# Editing a minibinder against an RNA-binding S4 domain-containing protein

The starting design was a 69-residue, three-helix minibinder, modelled against an RNA-binding S4 domain-containing protein from the FCB group of bacteria.

Target sequence: MRIAQYLKLARIIKQRKVAKKACDRGMVSVAGRVVKPSHDVVVGDHILVEWPHRRVEIEVLDTPHGNVSKVRSKGLYHILQDVKLTDDALEFESLELT

Starting binder sequence: PNPLLNLIQAYIIWYQIAGPQDGPEYKRMAIKLLKRAERLLKRSKLPKRKRRAIKKRIKELRRQIEQLQ

Here is the predicted structure of the unmutated complex.
Amino acid sequence: MRIAQYLKLARIIKQRKVAKKACDRGMVSVAGRVVKPSHDVVVGDHILVEWPHRRVEIEVLDTPHGNVSKVRSKGLYHILQDVKLTDDALEFESLELT
Amino acid sequence: PNPLLNLIQAYIIWYQIAGPQDGPEYKRMAIKLLKRAERLLKRSKLPKRKRRAIKKRIKELRRQIEQLQ
Repeated sequence: MRIAQYLKLARIIKQRKVAKKACDRGMVSVAGRVVKPSHDVVVGDHILVEWPHRRVEIEVLDTPHGNVSKVRSKGLYHILQDVKLTDDALEFESLELT
Repeated sequence: PNPLLNLIQAYIIWYQIAGPQDGPEYKRMAIKLLKRAERLLKRSKLPKRKRRAIKKRIKELRRQIEQLQ
């Protein structure tokens, strides 16, 4: 299963087209290396996805055929880390010019 | 070097990835943070050389935002 398809199936990125573009812009890594949207995902892979205000790293547990329910999609991976910036951190003086 | 300016750039990139239909929040955040950067520069006590470099970067980021859909 290709990584852009997997990210959509797992509901980590809602659209396959967005997942492909995120790979092309270097926002998706496997085992610390940026991957192409054509990268094949296998069970045990560590996938990192980076948004401006969120970074999520997962371990792949399953790559089933076809669509799965929202509840079932959470069983496709194990979260290794999920780091978010809060709205307070974005709006307060924690971000400065230097 | 500049976390705020780097964050603005990241929101611009993610708007380009998601598009106006699926990522309007990314553009909104880029604009909000750009306005914050402009306010901080106006009140800054940084040396003239650093202020000029930051102003140049802010101007480039504003240009990129203006070119978004």

The binder sat on the target mainly through helix 1. Its Leu7, Ala10, Tyr11 and Trp14, together with Tyr26 of helix 2, gathered around Pro52 in a target loop. Binder Ile13 lay against target Arg25 and Met27, while binder Gln16 and Ile17 met the helix bearing Arg25.

All structures described here, like all gains, losses and neutral outcomes, were computed rather than measured. Each mutant was compared with its parent, the best design up to that point.

## 1. Leucine 40 to phenylalanine

Changing leucine 40 to phenylalanine in helix 2 gave a predicted loss. Leu40 had only grazed target Leu95, and the mutant could not be placed on the target with confidence. The rigid aromatic ring may have fitted poorly where leucine had sat. Leucine was retained.

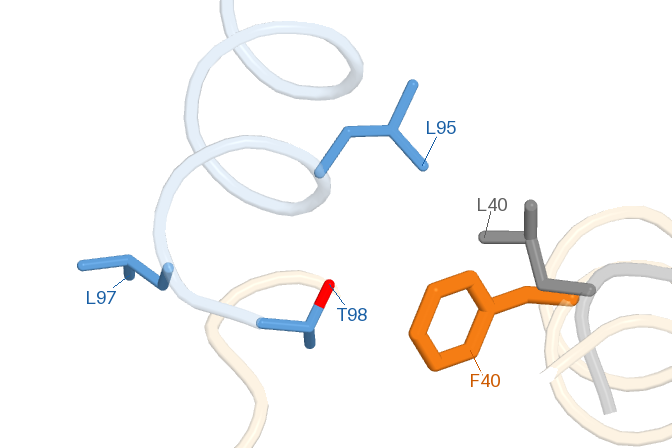
Leucine 40 to phenylalanine near target Leu95, Leu97 and Thr98, with the old side chain gray, the new one orange and target residues blue. Dashes in these pictures mark polar contacts in a single prediction; a bond that most other predictions lack is treated as absent in the text.

## 2. Glutamine 64 to methionine

The edit of glutamine 64 to methionine was computed to be neutral. Neither side chain at this helix 3 position made lasting contact with the target, which probably explains why trading a polar group for a hydrophobic one mattered little. The parent stayed the same.

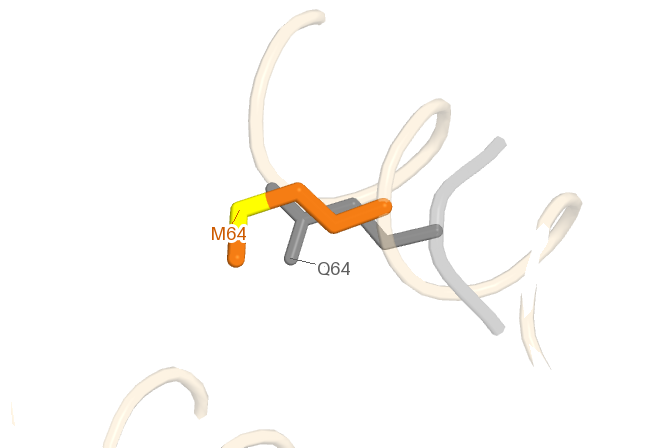
Glutamine 64 to methionine, with no target residue near enough to be drawn.

## 3. Alanine 10 to arginine

Changing alanine 10 to arginine in helix 1 was predicted to boost binding. Alanine had rested against target Pro52. Arginine kept that contact and added a hydrogen bond to the proline's backbone. The likely advantage was its combination of a hydrocarbon stem for packing and a polar tip able to reach a carbonyl oxygen. This mutant became the parent.

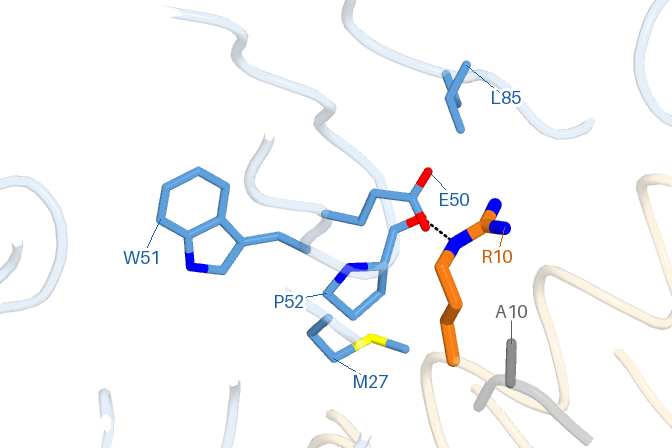
Alanine 10 to arginine among target Met27, Glu50, Trp51, Pro52 and Leu85.

## 4. Edits at positions 3, 4 and 10

Together, proline 3 to isoleucine, leucine 4 to tyrosine and arginine 10 to histidine produced a large predicted loss. In the parent's helix 1, Pro3 had brushed target Leu90 and Ser94, Leu4 had leaned on Leu95, and Arg10 had hydrogen-bonded to Pro52. The mutant had no reliable placement. Histidine may have been too short to preserve that bond, but no single edit could be blamed, and all were dropped.

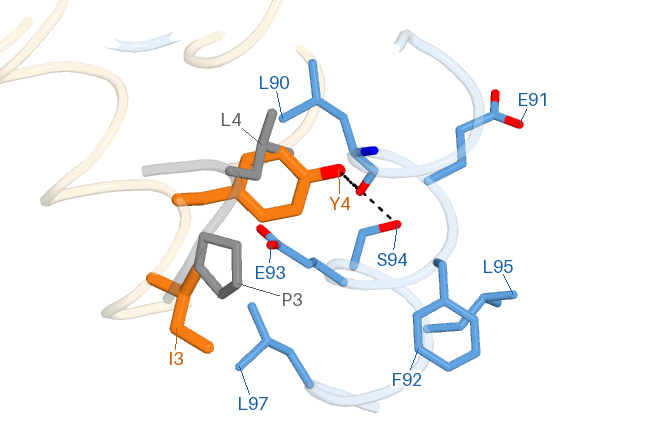
Leucine 4 to tyrosine and proline 3 to isoleucine beside target Leu90 through Leu95 and Leu97.

## 5. Edits at positions 16, 29 and 44

A mutant combining glutamine 16 to glutamate, methionine 29 to glutamate and serine 44 to alanine roughly matched the parent in silico. At position 16 in helix 1, a hydrogen bond to target Arg25 became a salt bridge. Position 29 in helix 2 stayed out of the interface, while loop position 44 traded a faint contact with target Thr98 for faint ones with Leu95, Glu96 and Leu97. Any benefit of the salt bridge was apparently small or offset. The mutant was set aside.

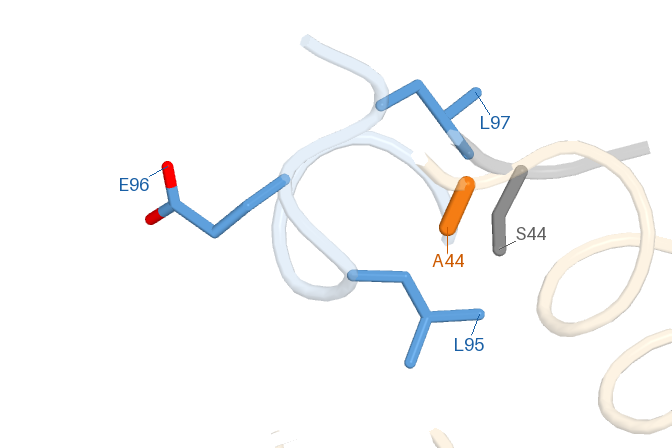
Serine 44 to alanine near target Leu95, Glu96 and Leu97.

## 6. Edits at positions 1, 16 and 37

The combination of proline 1 to lysine, glutamine 16 to lysine and alanine 37 to leucine was computed to be strongly unfavorable. Position 1, at the chain's start, and position 37, in helix 2, did not engage the target before or after. Lys16 lay against target Arg25, replacing a hydrogen bond with neighboring positive charges. Repulsion was a plausible cause, though that edit was not isolated. Binder Leu46 gained a contact with target Thr98, but the parent stood.

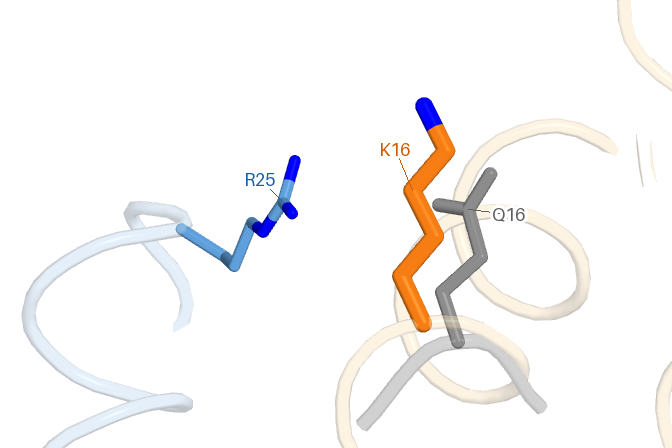
Glutamine 16 to lysine next to target Arg25.

## 7. Isoleucine 13 to tyrosine

Changing isoleucine 13 to tyrosine was predicted to diminish binding sharply. Ile13, in helix 1, had nestled against target Arg25 and Met27, whose long side chains offer nonpolar surface. No convincing complex emerged with tyrosine, suggesting that its ring and hydroxyl did not fit there. The edit was discarded.

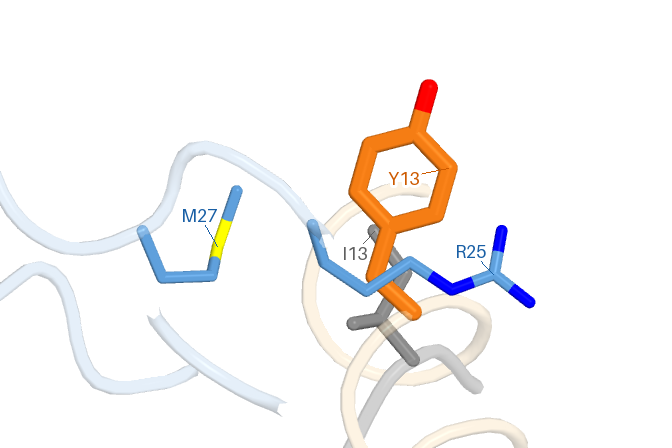
Isoleucine 13 to tyrosine beside target Arg25 and Met27.

## 8. Edits at positions 3, 13 and 52

With proline 3 to arginine, isoleucine 13 to arginine and arginine 52 to lysine, the mutant greatly underperformed in silico. Its position on the target was uncertain. In the parent, binder Arg52 of helix 3 had lain outside the interface and Pro3 at its fringe. Suspicion therefore fell on Arg13, which would bring a positive charge toward target Arg25, although the effects could not be separated. None of the edits was kept.

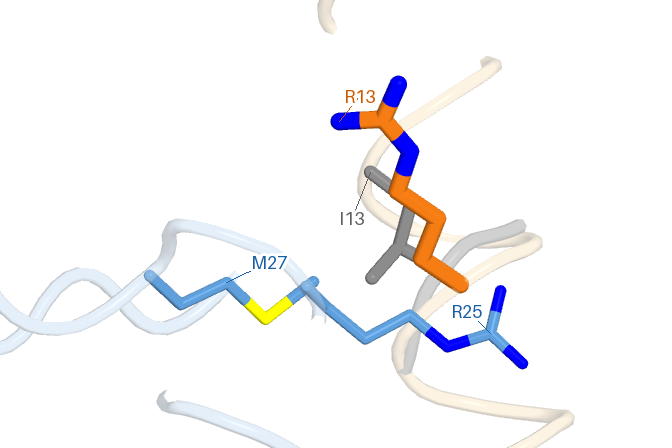
Isoleucine 13 to arginine with target Arg25 and Met27.

## 9. Isoleucine 13 to tryptophan

The edit of isoleucine 13 to tryptophan brought a large predicted loss. The parent's packing against target Arg25 and Met27 gave way to a complex too uncertain to interpret. Tryptophan is largely hydrophobic, so hydrophobicity alone did not seem sufficient. Tyrosine, arginine and tryptophan are all larger than isoleucine, making limited room the simplest shared explanation. Ile13 remained.

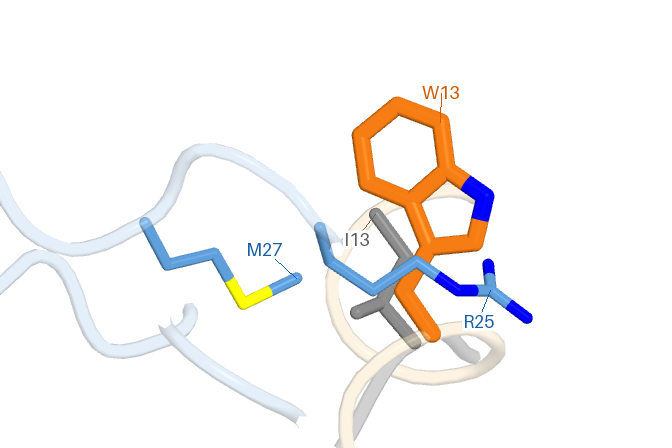
Isoleucine 13 to tryptophan near target Arg25 and Met27.

## 10. Isoleucine 17 to alanine

Changing isoleucine 17 to alanine in helix 1 was computed to be highly unfavorable. In the parent, Ile17 had spanned Val18, Lys21, Ala22 and Arg25 on one face of a target helix. Alanine's lone methyl group probably could not cover that surface, and the mutant found no dependable binding position. It was not carried forward.

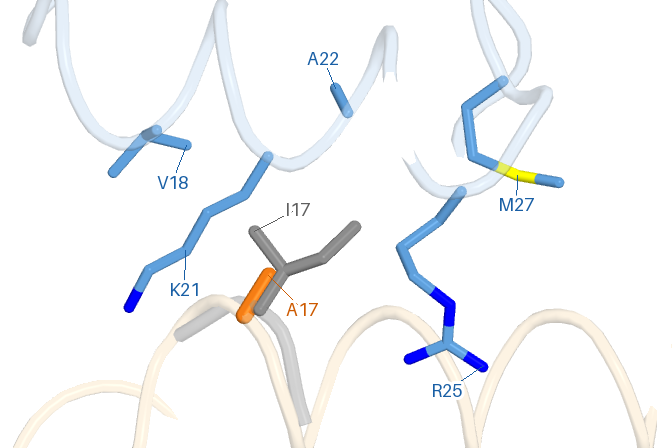
Isoleucine 17 to alanine, laid onto the parent's pose, with target Val18, Lys21, Ala22, Arg25 and Met27.

## 11. Asparagine 2 to threonine

The mutant carrying asparagine 2 to threonine underperformed the parent in silico. Asn2, in the binder's opening loop, had rested on target Ser94, whereas threonine made no persistent contact. Its shorter, branched side chain may have lacked the reach or altered the start of helix 1. Asparagine stayed.

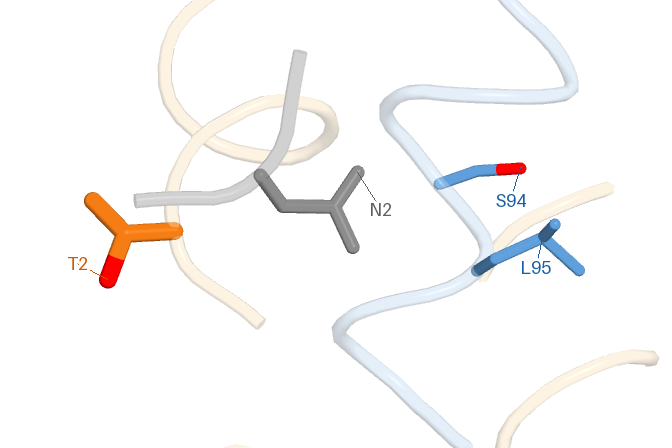
Asparagine 2 to threonine near target Ser94 and Leu95.

## 12. Proline 3 to arginine

On its own, proline 3 to arginine was predicted to diminish binding. Proline's glancing contacts with target Leu90 and Ser94 were replaced by packing against Glu93, without a salt bridge. These contacts did not explain the loss, and the edit was dropped. The loss was smaller than in mutant 8, suggesting that the other edits there had added to the harm.

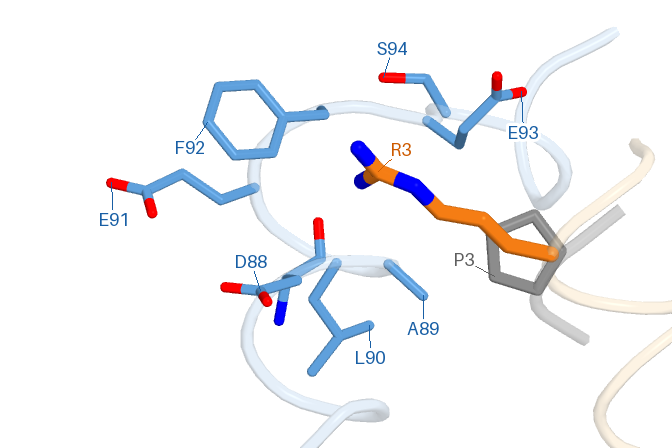
Proline 3 to arginine alongside target Asp88 through Ser94.

## 13. Isoleucine 17 to valine

Changing isoleucine 17 to valine resulted in a predicted loss. Valine still reached target Val18, Lys21, Ala22 and Arg25, but with one carbon fewer it presumably filled the space less snugly. The milder penalty compared with alanine fitted a preference for nonpolar volume here. Isoleucine was retained.

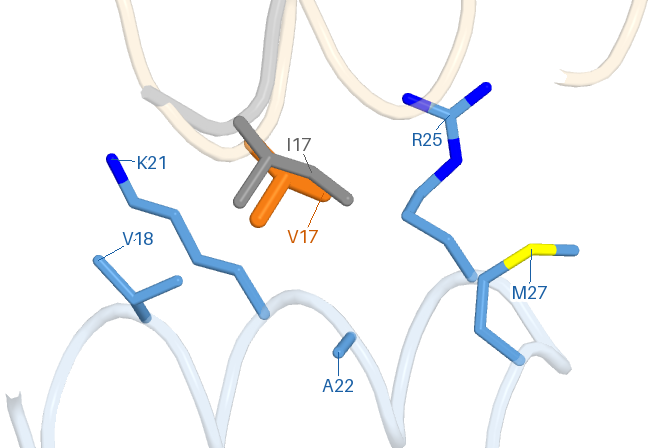
Isoleucine 17 to valine among target Val18, Lys21, Ala22, Arg25 and Met27.

## 14. Edits at positions 16, 18 and 32

Together, glutamine 16 to glutamate, alanine 18 to leucine and lysine 32 to arginine produced a large predicted gain. Glu16 again turned the hydrogen bond with target Arg25 into a salt bridge. In helix 1, binder Leu18 reached target Val18, where alanine had made no stable contact. Position 32 in helix 2 remained outside the interface. Since Glu16 had also appeared in the neutral mutant 5, the added hydrophobic contact was an attractive explanation, but Leu18 was never tested alone. All three edits passed into the new parent.

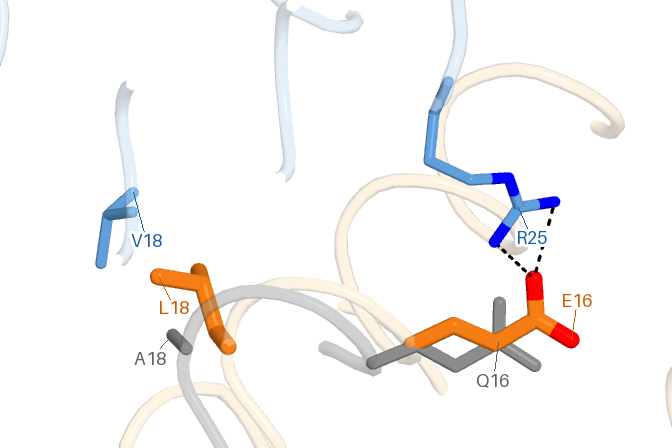
Glutamine 16 to glutamate and alanine 18 to leucine with target Val18 and Arg25.

## 15. Edits at positions 10, 17 and 36

Combining arginine 10 to lysine, isoleucine 17 to valine and arginine 36 to methionine left predicted binding about unchanged. Lys10 still touched target Pro52 but exchanged the backbone hydrogen bond for a salt bridge with Glu50. Val17 lost contact with target Ala22. In helix 2, Met36 gave up arginine's salt bridge to target Glu91 and lay against Phe92. The new contacts may have offset the cost of valine, unfavorable in the earlier parent. These edits were not adopted.

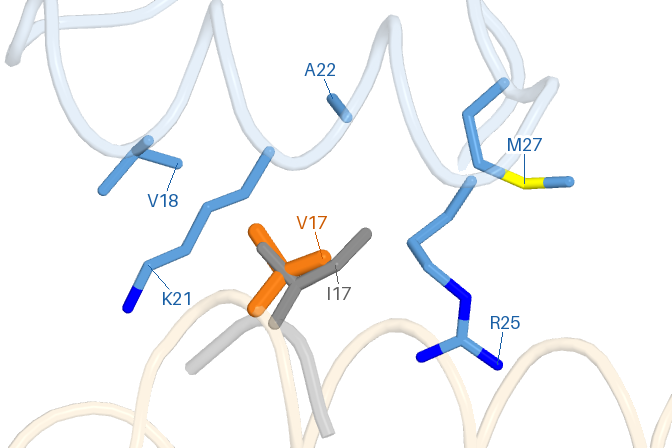
Isoleucine 17 to valine beside target Val18, Lys21, Ala22, Arg25 and Met27.

## 16. Leucine 46 to histidine

The edit of leucine 46 to histidine was computed to be neutral. In the parent, this loop position had no consistent target contact. Histidine met target Leu97 and hydrogen-bonded to its backbone, and binder Leu4 also reached Leu97. Contacts so near the target chain's end may have been too mobile to add much. The parent was kept.

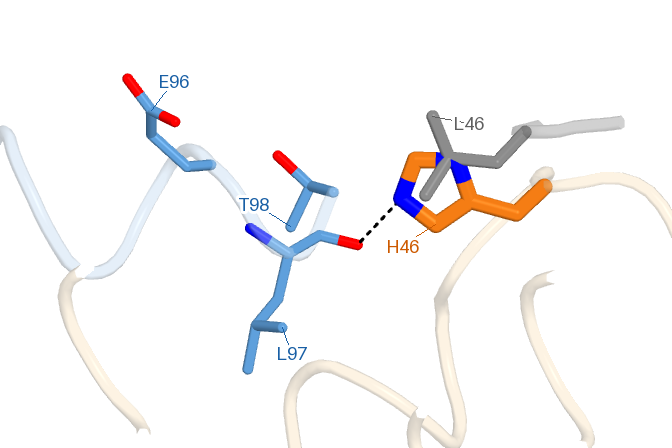
Leucine 46 to histidine near target Glu96, Leu97 and Thr98.

## The resulting design

Mutant 14 was the best overall, with a large predicted gain over the start. It carried alanine 10 to arginine, glutamine 16 to glutamate, alanine 18 to leucine and lysine 32 to arginine, and its interface was modelled with confidence.

Final binder sequence: PNPLLNLIQRYIIWYEILGPQDGPEYKRMAIRLLKRAERLLKRSKLPKRKRRAIKKRIKELRRQIEQLQ

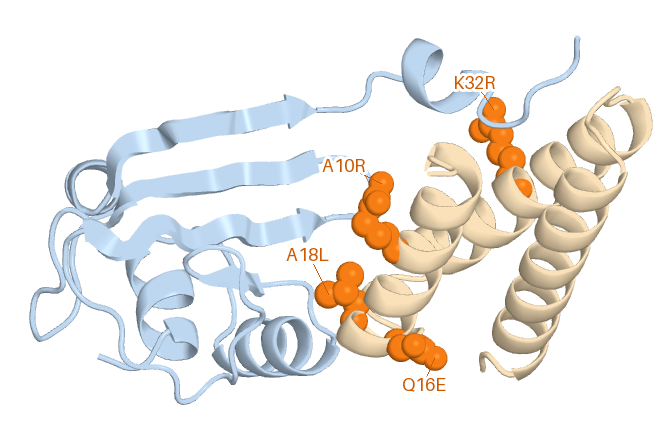
The final complex, with the target pale blue, the binder pale orange and side chains differing from the start as orange spheres.

## What this target wants from a binder

The predictions favored an interface carried by helix 1. Binder Leu7, Tyr11 and Trp14, supported by Tyr26, surrounded target Pro52 with hydrophobic and aromatic surface, though none was edited to test its importance. At position 10, they favored arginine's long, hydrogen-bonding side chain over alanine, with lysine tolerated in one combination.

Along the target helix, they favored isoleucine at binder positions 13 and 17. The best design also set an acidic residue at 16 opposite target Arg25 and a leucine at 18 against target Val18, although these helped only as part of a group. Toward the target's tail, it retained Asn2, Pro3 and Leu40.

The predictions argued against larger side chains at 13, smaller ones at 17, phenylalanine at 40, threonine at 2, arginine at 3 and, less certainly, a positive charge at 16 facing target Arg25.